Client: My target is a HigA-family addiction module antidote protein from Betaproteobacteria: MSAAAPSSPGRLVVPPLRPGRSPLRRAPAGIPVRAPWHPGRFLSRNYLEPLGLSQSEAARALGMSRRRLHEIVHGQRAMTPDTAIRCALLFGTDAAFWLALQSAWDSFHAWKALRATPHATLPRGAH

My starting minibinder has 87 residues: MSQEAFNQVLFEIHYLLSSEGFGEGQKFFRRVAPKMSKEQRKHVRKFMRENAKDWKEELKEDAKEGIEASKQLIEDLEEQDREDALE

The predicted pose of the binder on its target:
Amino acid sequence: MSAAAPSSPGRLVVPPLRPGRSPLRRAPAGIPVRAPWHPGRFLSRNYLEPLGLSQSEAARALGMSRRRLHEIVHGQRAMTPDTAIRCALLFGTDAAFWLALQSAWDSFHAWKALRATPHATLPRGAH
Amino acid sequence: MSQEAFNQVLFEIHYLLSSEGFGEGQKFFRRVAPKMSKEQRKHVRKFMRENAKDWKEELKEDAKEGIEASKQLIEDLEEQDREDALE
Repeated sequence: MSAAAPSSPGRLVVPPLRPGRSPLRRAPAGIPVRAPWHPGRFLSRNYLEPLGLSQSEAARALGMSRRRLHEIVHGQRAMTPDTAIRCALLFGTDAAFWLALQSAWDSFHAWKALRATPHATLPRGAH
Repeated sequence: MSQEAFNQVLFEIHYLLSSEGFGEGQKFFRRVAPKMSKEQRKHVRKFMRENAKDWKEELKEDAKEGIEASKQLIEDLEEQDREDALE
């Protein structure tokens, strides 16, 4: 453990990154660096299709309208906690897994939008 | 492997692919593959391939952007070297 005060003057000052130009691999910890699947796509490709469930059948089993499920599967509607719980019950998964998929999707796209905004100031709240 | 365990593998691989890297997903898959059925392994391979397919155009654009940024840095350093040589 080193508790000594720094005695090395002249440490280089790293220039700030320019706004609107962020490499994907430099996202803050916890943000996906590559596009994740929307939970609706994950649901469709890993559960509905392999099980041979039509969207009408799946909507009935999940207790929601076919239109709402269609929107979720096509990434037009977020998977809410209510929907995540219904998927967990139907497919035998933890609801937290579905919630984490939605969070990953939202985080990735929020980061992408923030990175693309010209003249934006990145948050200074590193704690 | 049981359906419950397979569910966990699908979510874990997805996390690794999007947050750590394709290679980390591959390493995890190779570790758990002996416990899977042939059909489960086929499913996971398809899943991983389709995830990576979505990234190709974005990866190409990121690579171009990184190359341009590196070229600019090199140019800035060379200009600084020229200025230093004049002093």

Where do they meet?

Consultant: Binder helices 1 and 3 face the target's P32–W37 loop, its R41–P50 helical stretch, and a hydrophobic patch including F97, W98 and L101. Every structure and outcome here is computed rather than measured. Each trial is compared with the best design so far, the reference.

Client: Would S18->W likely compromise the binder's hold?

Consultant: Yes, it likely would. Tryptophan adds packing against target P32 and A104, but loses serine's backbone hydrogen bond to target R34. Its bulk may disturb the pairing with this loop.

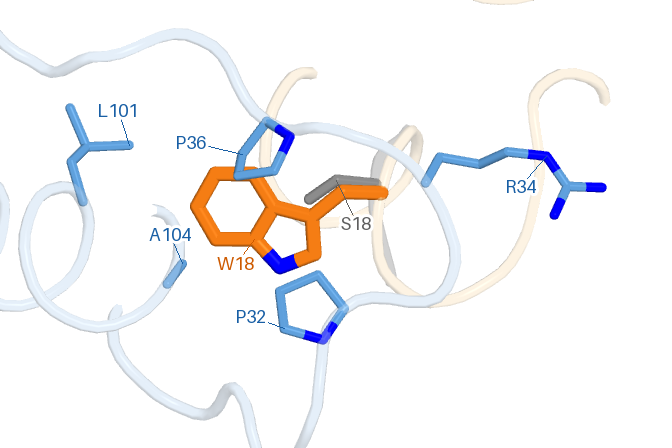
S18->W near target P32, R34 and A104, with the old side chain gray, the new one orange and target residues blue. Here and below, any dashes link polar atoms that lie close in one sampled model; some don't hold up in repeat predictions, and the text doesn't count them.

Client: Which way does F11->D shift affinity?

Consultant: Sharply downward, by prediction. F11 nestles among target F42, F97, W98 and L101, whereas the aspartate variant cannot be placed reliably. Burying a charge there is probably costly.

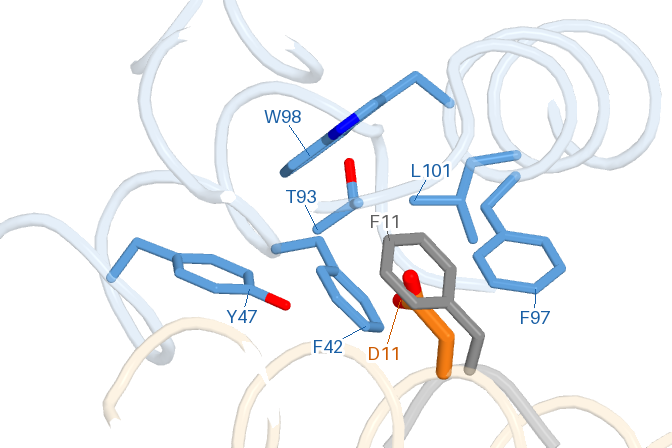
F11->D overlaid on the reference pose, among target F42, F97, W98 and L101.

Client: Does F47->W strengthen, weaken or preserve binding?

Consultant: Weakens it, by this estimate. Both rings touch target W37 and F42, but tryptophan loses contact with target N46, suggesting that the larger ring fits less well.

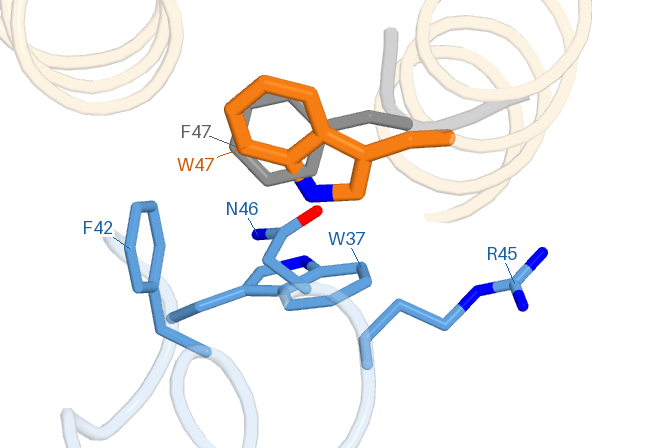
F47->W beside target W37, F42 and N46.

Client: Is E58->Y enhancing, neutral or detrimental?

Consultant: Enhancing, as modelled, so it enters the reference. Glutamate only grazes the target, while tyrosine rests against target V33 and R34, plausibly covering the loop better. Binder L17 and N51 also gain hydrogen bonds to that arginine, though binder W55 loses one to target A35.

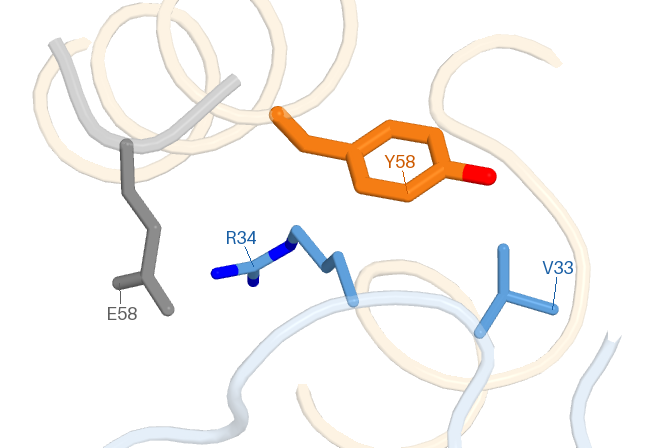
E58->Y near target V33 and R34, with the old binder overlaid on the new pose.

Client: S18->T: good idea or bad for binding?

Consultant: Good; predicted affinity rises, and T18 joins Y58 in the reference. Threonine keeps the backbone hydrogen bonds to target V33 and R34 and the packing against target P36. These unchanged contacts don't explain the gain.

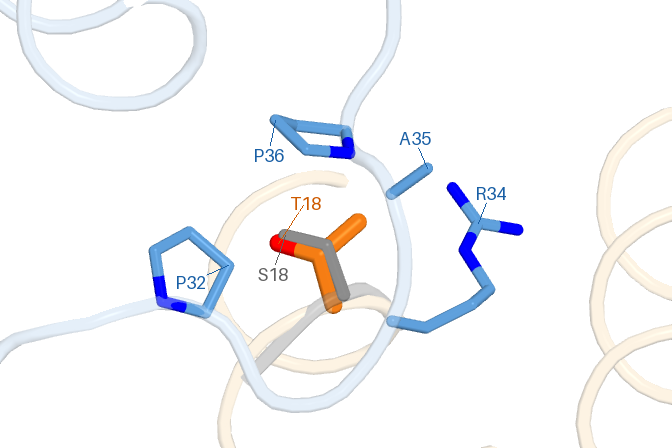
S18->T beside target P32, R34, A35 and P36.

Client: Is W55->L likely to loosen the hold?

Consultant: Yes, probably severely. Tryptophan lies against target R34, which leucine scarcely reaches, and binder D54 loses its salt bridge to that arginine. A broad aromatic face may help position it.

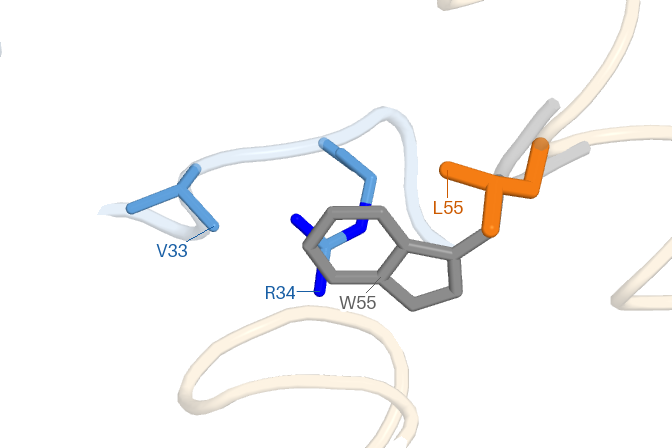
W55->L beside target V33 and R34.

Client: In which direction does Y58->E move affinity?

Consultant: Downward, most likely. Glutamate forms a salt bridge with target R34, but that apparently cannot replace tyrosine's packing against target V33 and R34. Y58 stays.

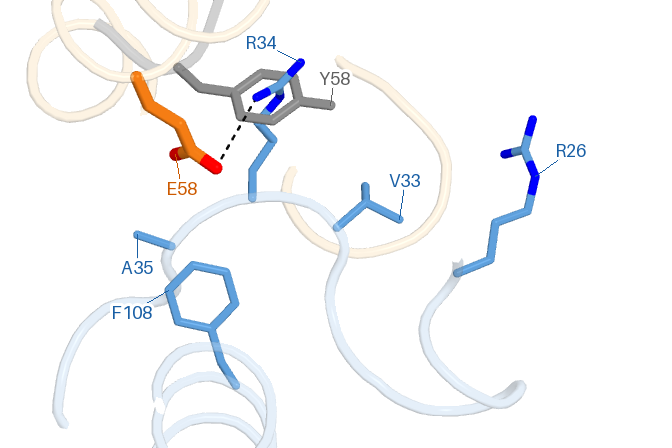
Y58->E near target V33, R34, A35 and F108.

Client: What is your best estimate for S19->N?

Consultant: Binding is about preserved, by this estimate. Serine brushes target P32 and V33; asparagine settles against the proline without evident benefit. The reference keeps S19.

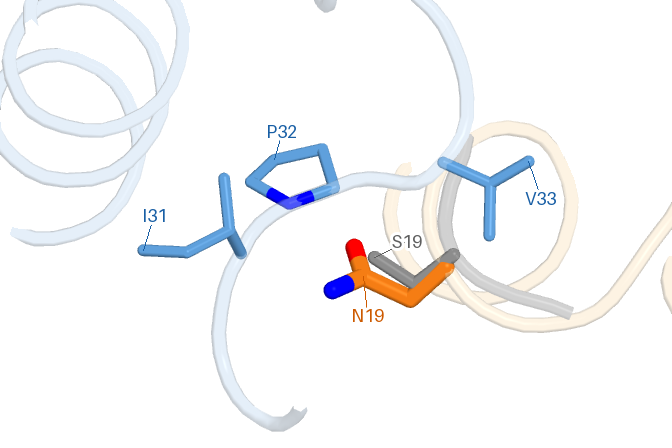
S19->N beside target I31, P32 and V33.

Client: How would you classify H43->N?

Consultant: Strongly detrimental, by prediction. Histidine hydrogen-bonds to target N46 and packs against it and target P50. Asparagine bonds to target R45 instead, and binder N7 loses its bonds to the target backbone. The shorter side chain may not span histidine's site.

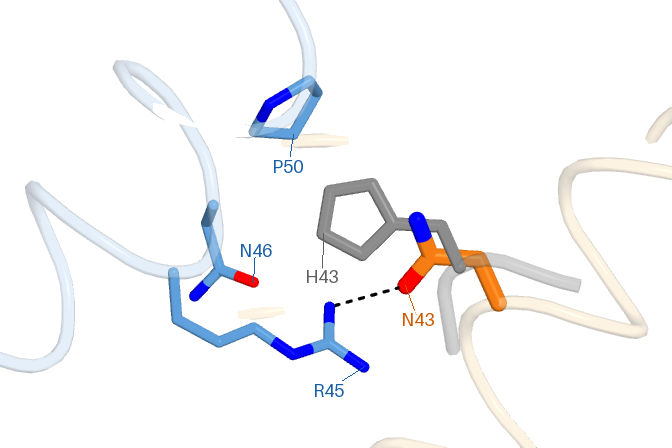
H43->N near target R45, N46 and P50.

Client: Is F47->K a good or bad idea?

Consultant: Bad; expected binding falls steeply, and no dependable bound arrangement emerges. A flexible, charged lysine presumably cannot replace the ring lying against target W37, F42 and N46.

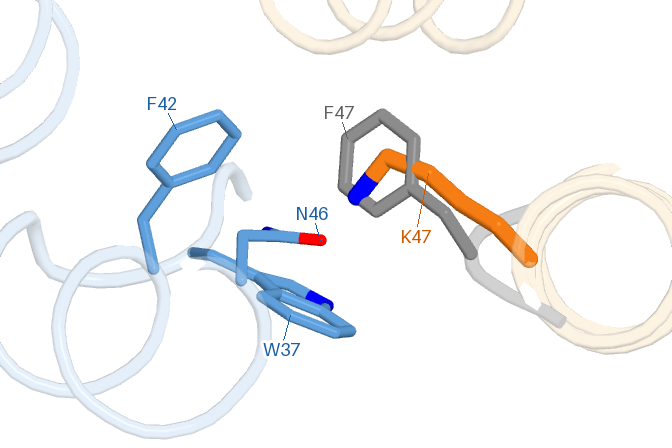
F47->K with target W37, F42 and N46.

Client: Would H43->Q compromise the hold?

Consultant: Yes, probably. Glutamine still touches target P50 and hydrogen-bonds to the backbone of target N46, but loses histidine's packing on that residue. This partial mimicry may explain why it costs less than asparagine.

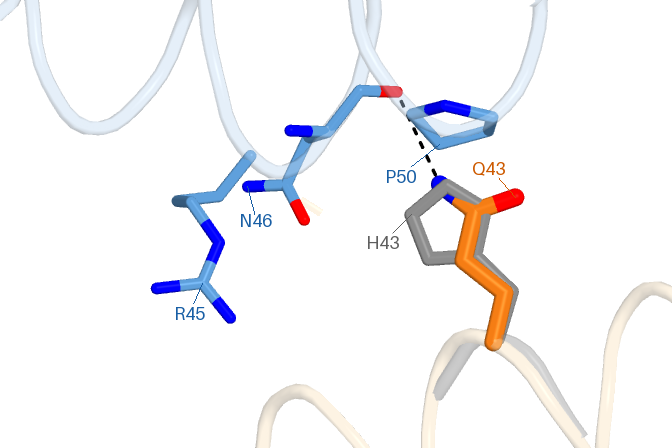
H43->Q near target R45, N46 and P50.

Client: Where do you predict D54->W sends affinity?

Consultant: Likely downward. Aspartate makes salt bridges to target R34 and R41 and a hydrogen bond to target W37. Tryptophan packs broadly and bonds to the target backbone at A35 and P36, which seemingly fails to repay the lost charge pairing.

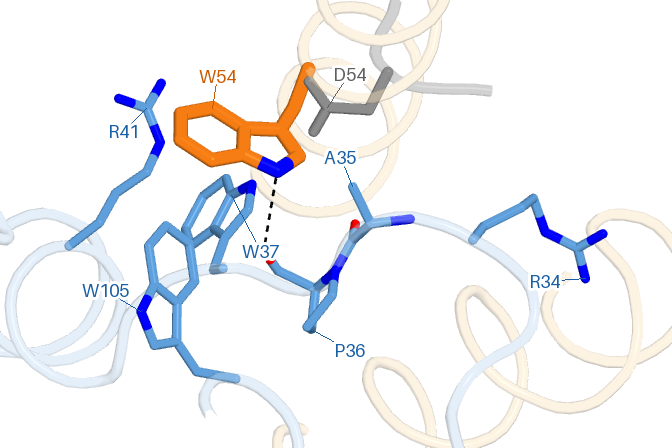
D54->W among target R34, A35, P36, W37 and R41.

Client: Does D54->L strengthen, weaken or preserve binding?

Consultant: Greatly weakens it, by this estimate. Leucine touches target W37 but makes none of aspartate's polar contacts, and the binder shifts position. A hydrophobic side chain seems ill suited beside these arginines.

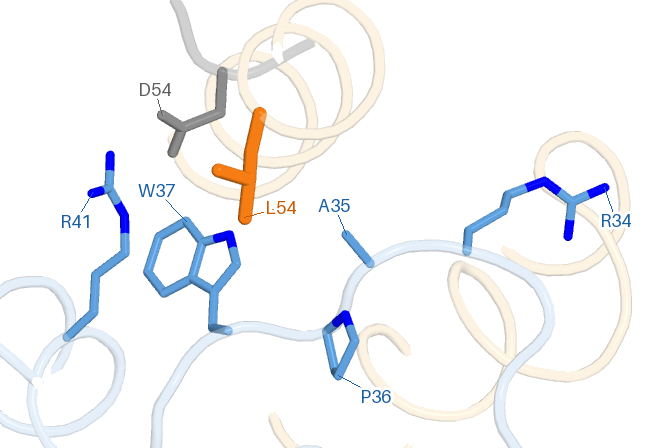
D54->L near target R34, W37 and R41.

Client: Classify D54->T: enhancing, neutral or detrimental?

Consultant: Highly detrimental, as modelled. Threonine hydrogen-bonds to target W37 and R41, yet the salt bridges disappear and the pose moves. Polarity alone appears insufficient here.

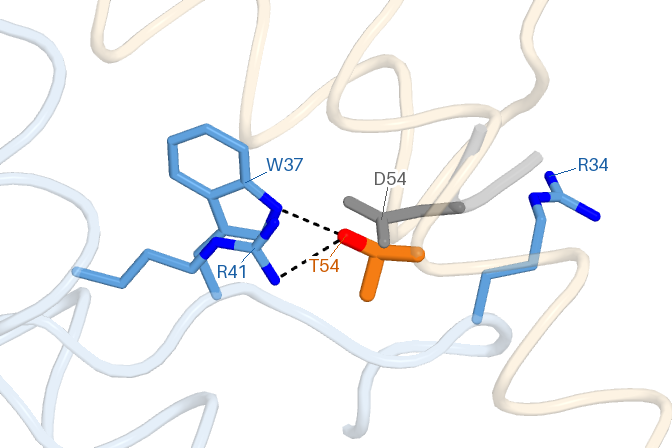
D54->T beside target R34, W37 and R41.

Client: F11->V: good idea or bad?

Consultant: Bad; predicted binding drops sharply. Phenylalanine contacts target F42, T93, F97, W98 and L101; of these, valine reaches only F97, and the binder is displaced. Together with the aspartate result, this suggests the pocket needs bulk as well as hydrophobicity.

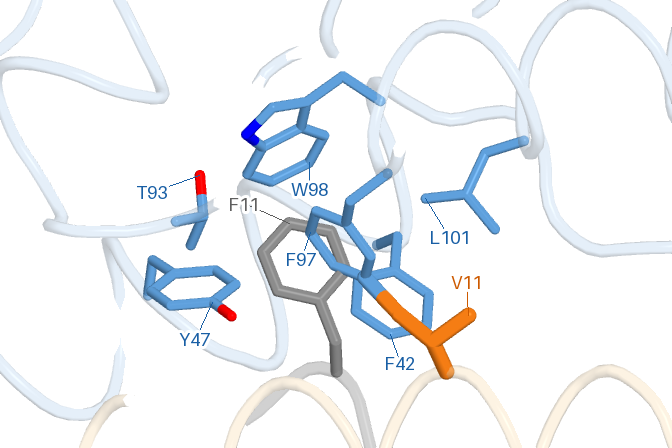
F11->V among target F42, T93, F97, W98 and L101.

Client: Would N51->F likely compromise the hold?

Consultant: Unlikely; it probably tightens, and the swap is kept. Phenylalanine gives up asparagine's hydrogen bonds to target R34 and W37 while still packing against that tryptophan. Target R34 also loses binder D54, but gains backbone hydrogen bonds from binder L17 and E20 and packing from binder F22. The aromatic contact, this rearrangement or both may account for the gain.

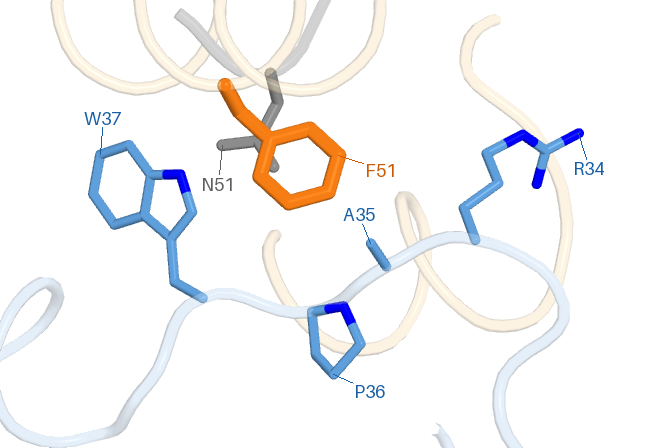
N51->F beside target R34, A35, P36 and W37.

Client: Which design comes out best overall?

Consultant: The one carrying S18->T/N51->F/E58->Y. It ranks far above the start and has a confidently predicted interface: MSQEAFNQVLFEIHYLLTSEGFGEGQKFFRRVAPKMSKEQRKHVRKFMREFAKDWKEYLKEDAKEGIEASKQLIEDLEEQDREDALE

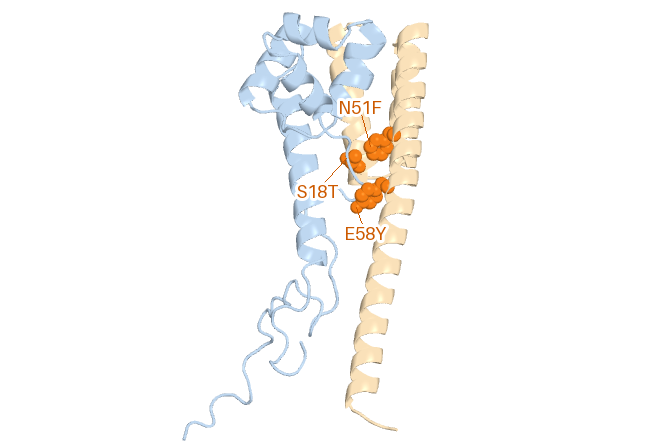
The final complex, with the target pale blue, the binder pale orange and the S18->T/N51->F/E58->Y side chains as orange spheres.

Client: So what does this target want from a binder?

Consultant: On binder helix 1, the predictions favor phenylalanine at 11 to fill the hydrophobic pocket, and a compact threonine at 18, where the backbone pairs with the target loop. Position 19 accepts serine or asparagine.

On binder helix 3, they favor histidine at 43 against target N46 and P50, phenylalanines at 47 and 51 around target W37, and aspartate at 54 paired with target R41. They also prefer tryptophan at 55 against target R34, and tyrosine at 58, which in the final model lies against target A35, F108 and K112.

They argue against charge or a small side chain at binder position 11, tryptophan at 18, amides at 43, lysine or a larger ring at 47, removing the charge at 54, and giving up the rings at 55 or 58. Extra contacts alone are a poor guide: the predictions favor side chains whose shape and charge suit each site.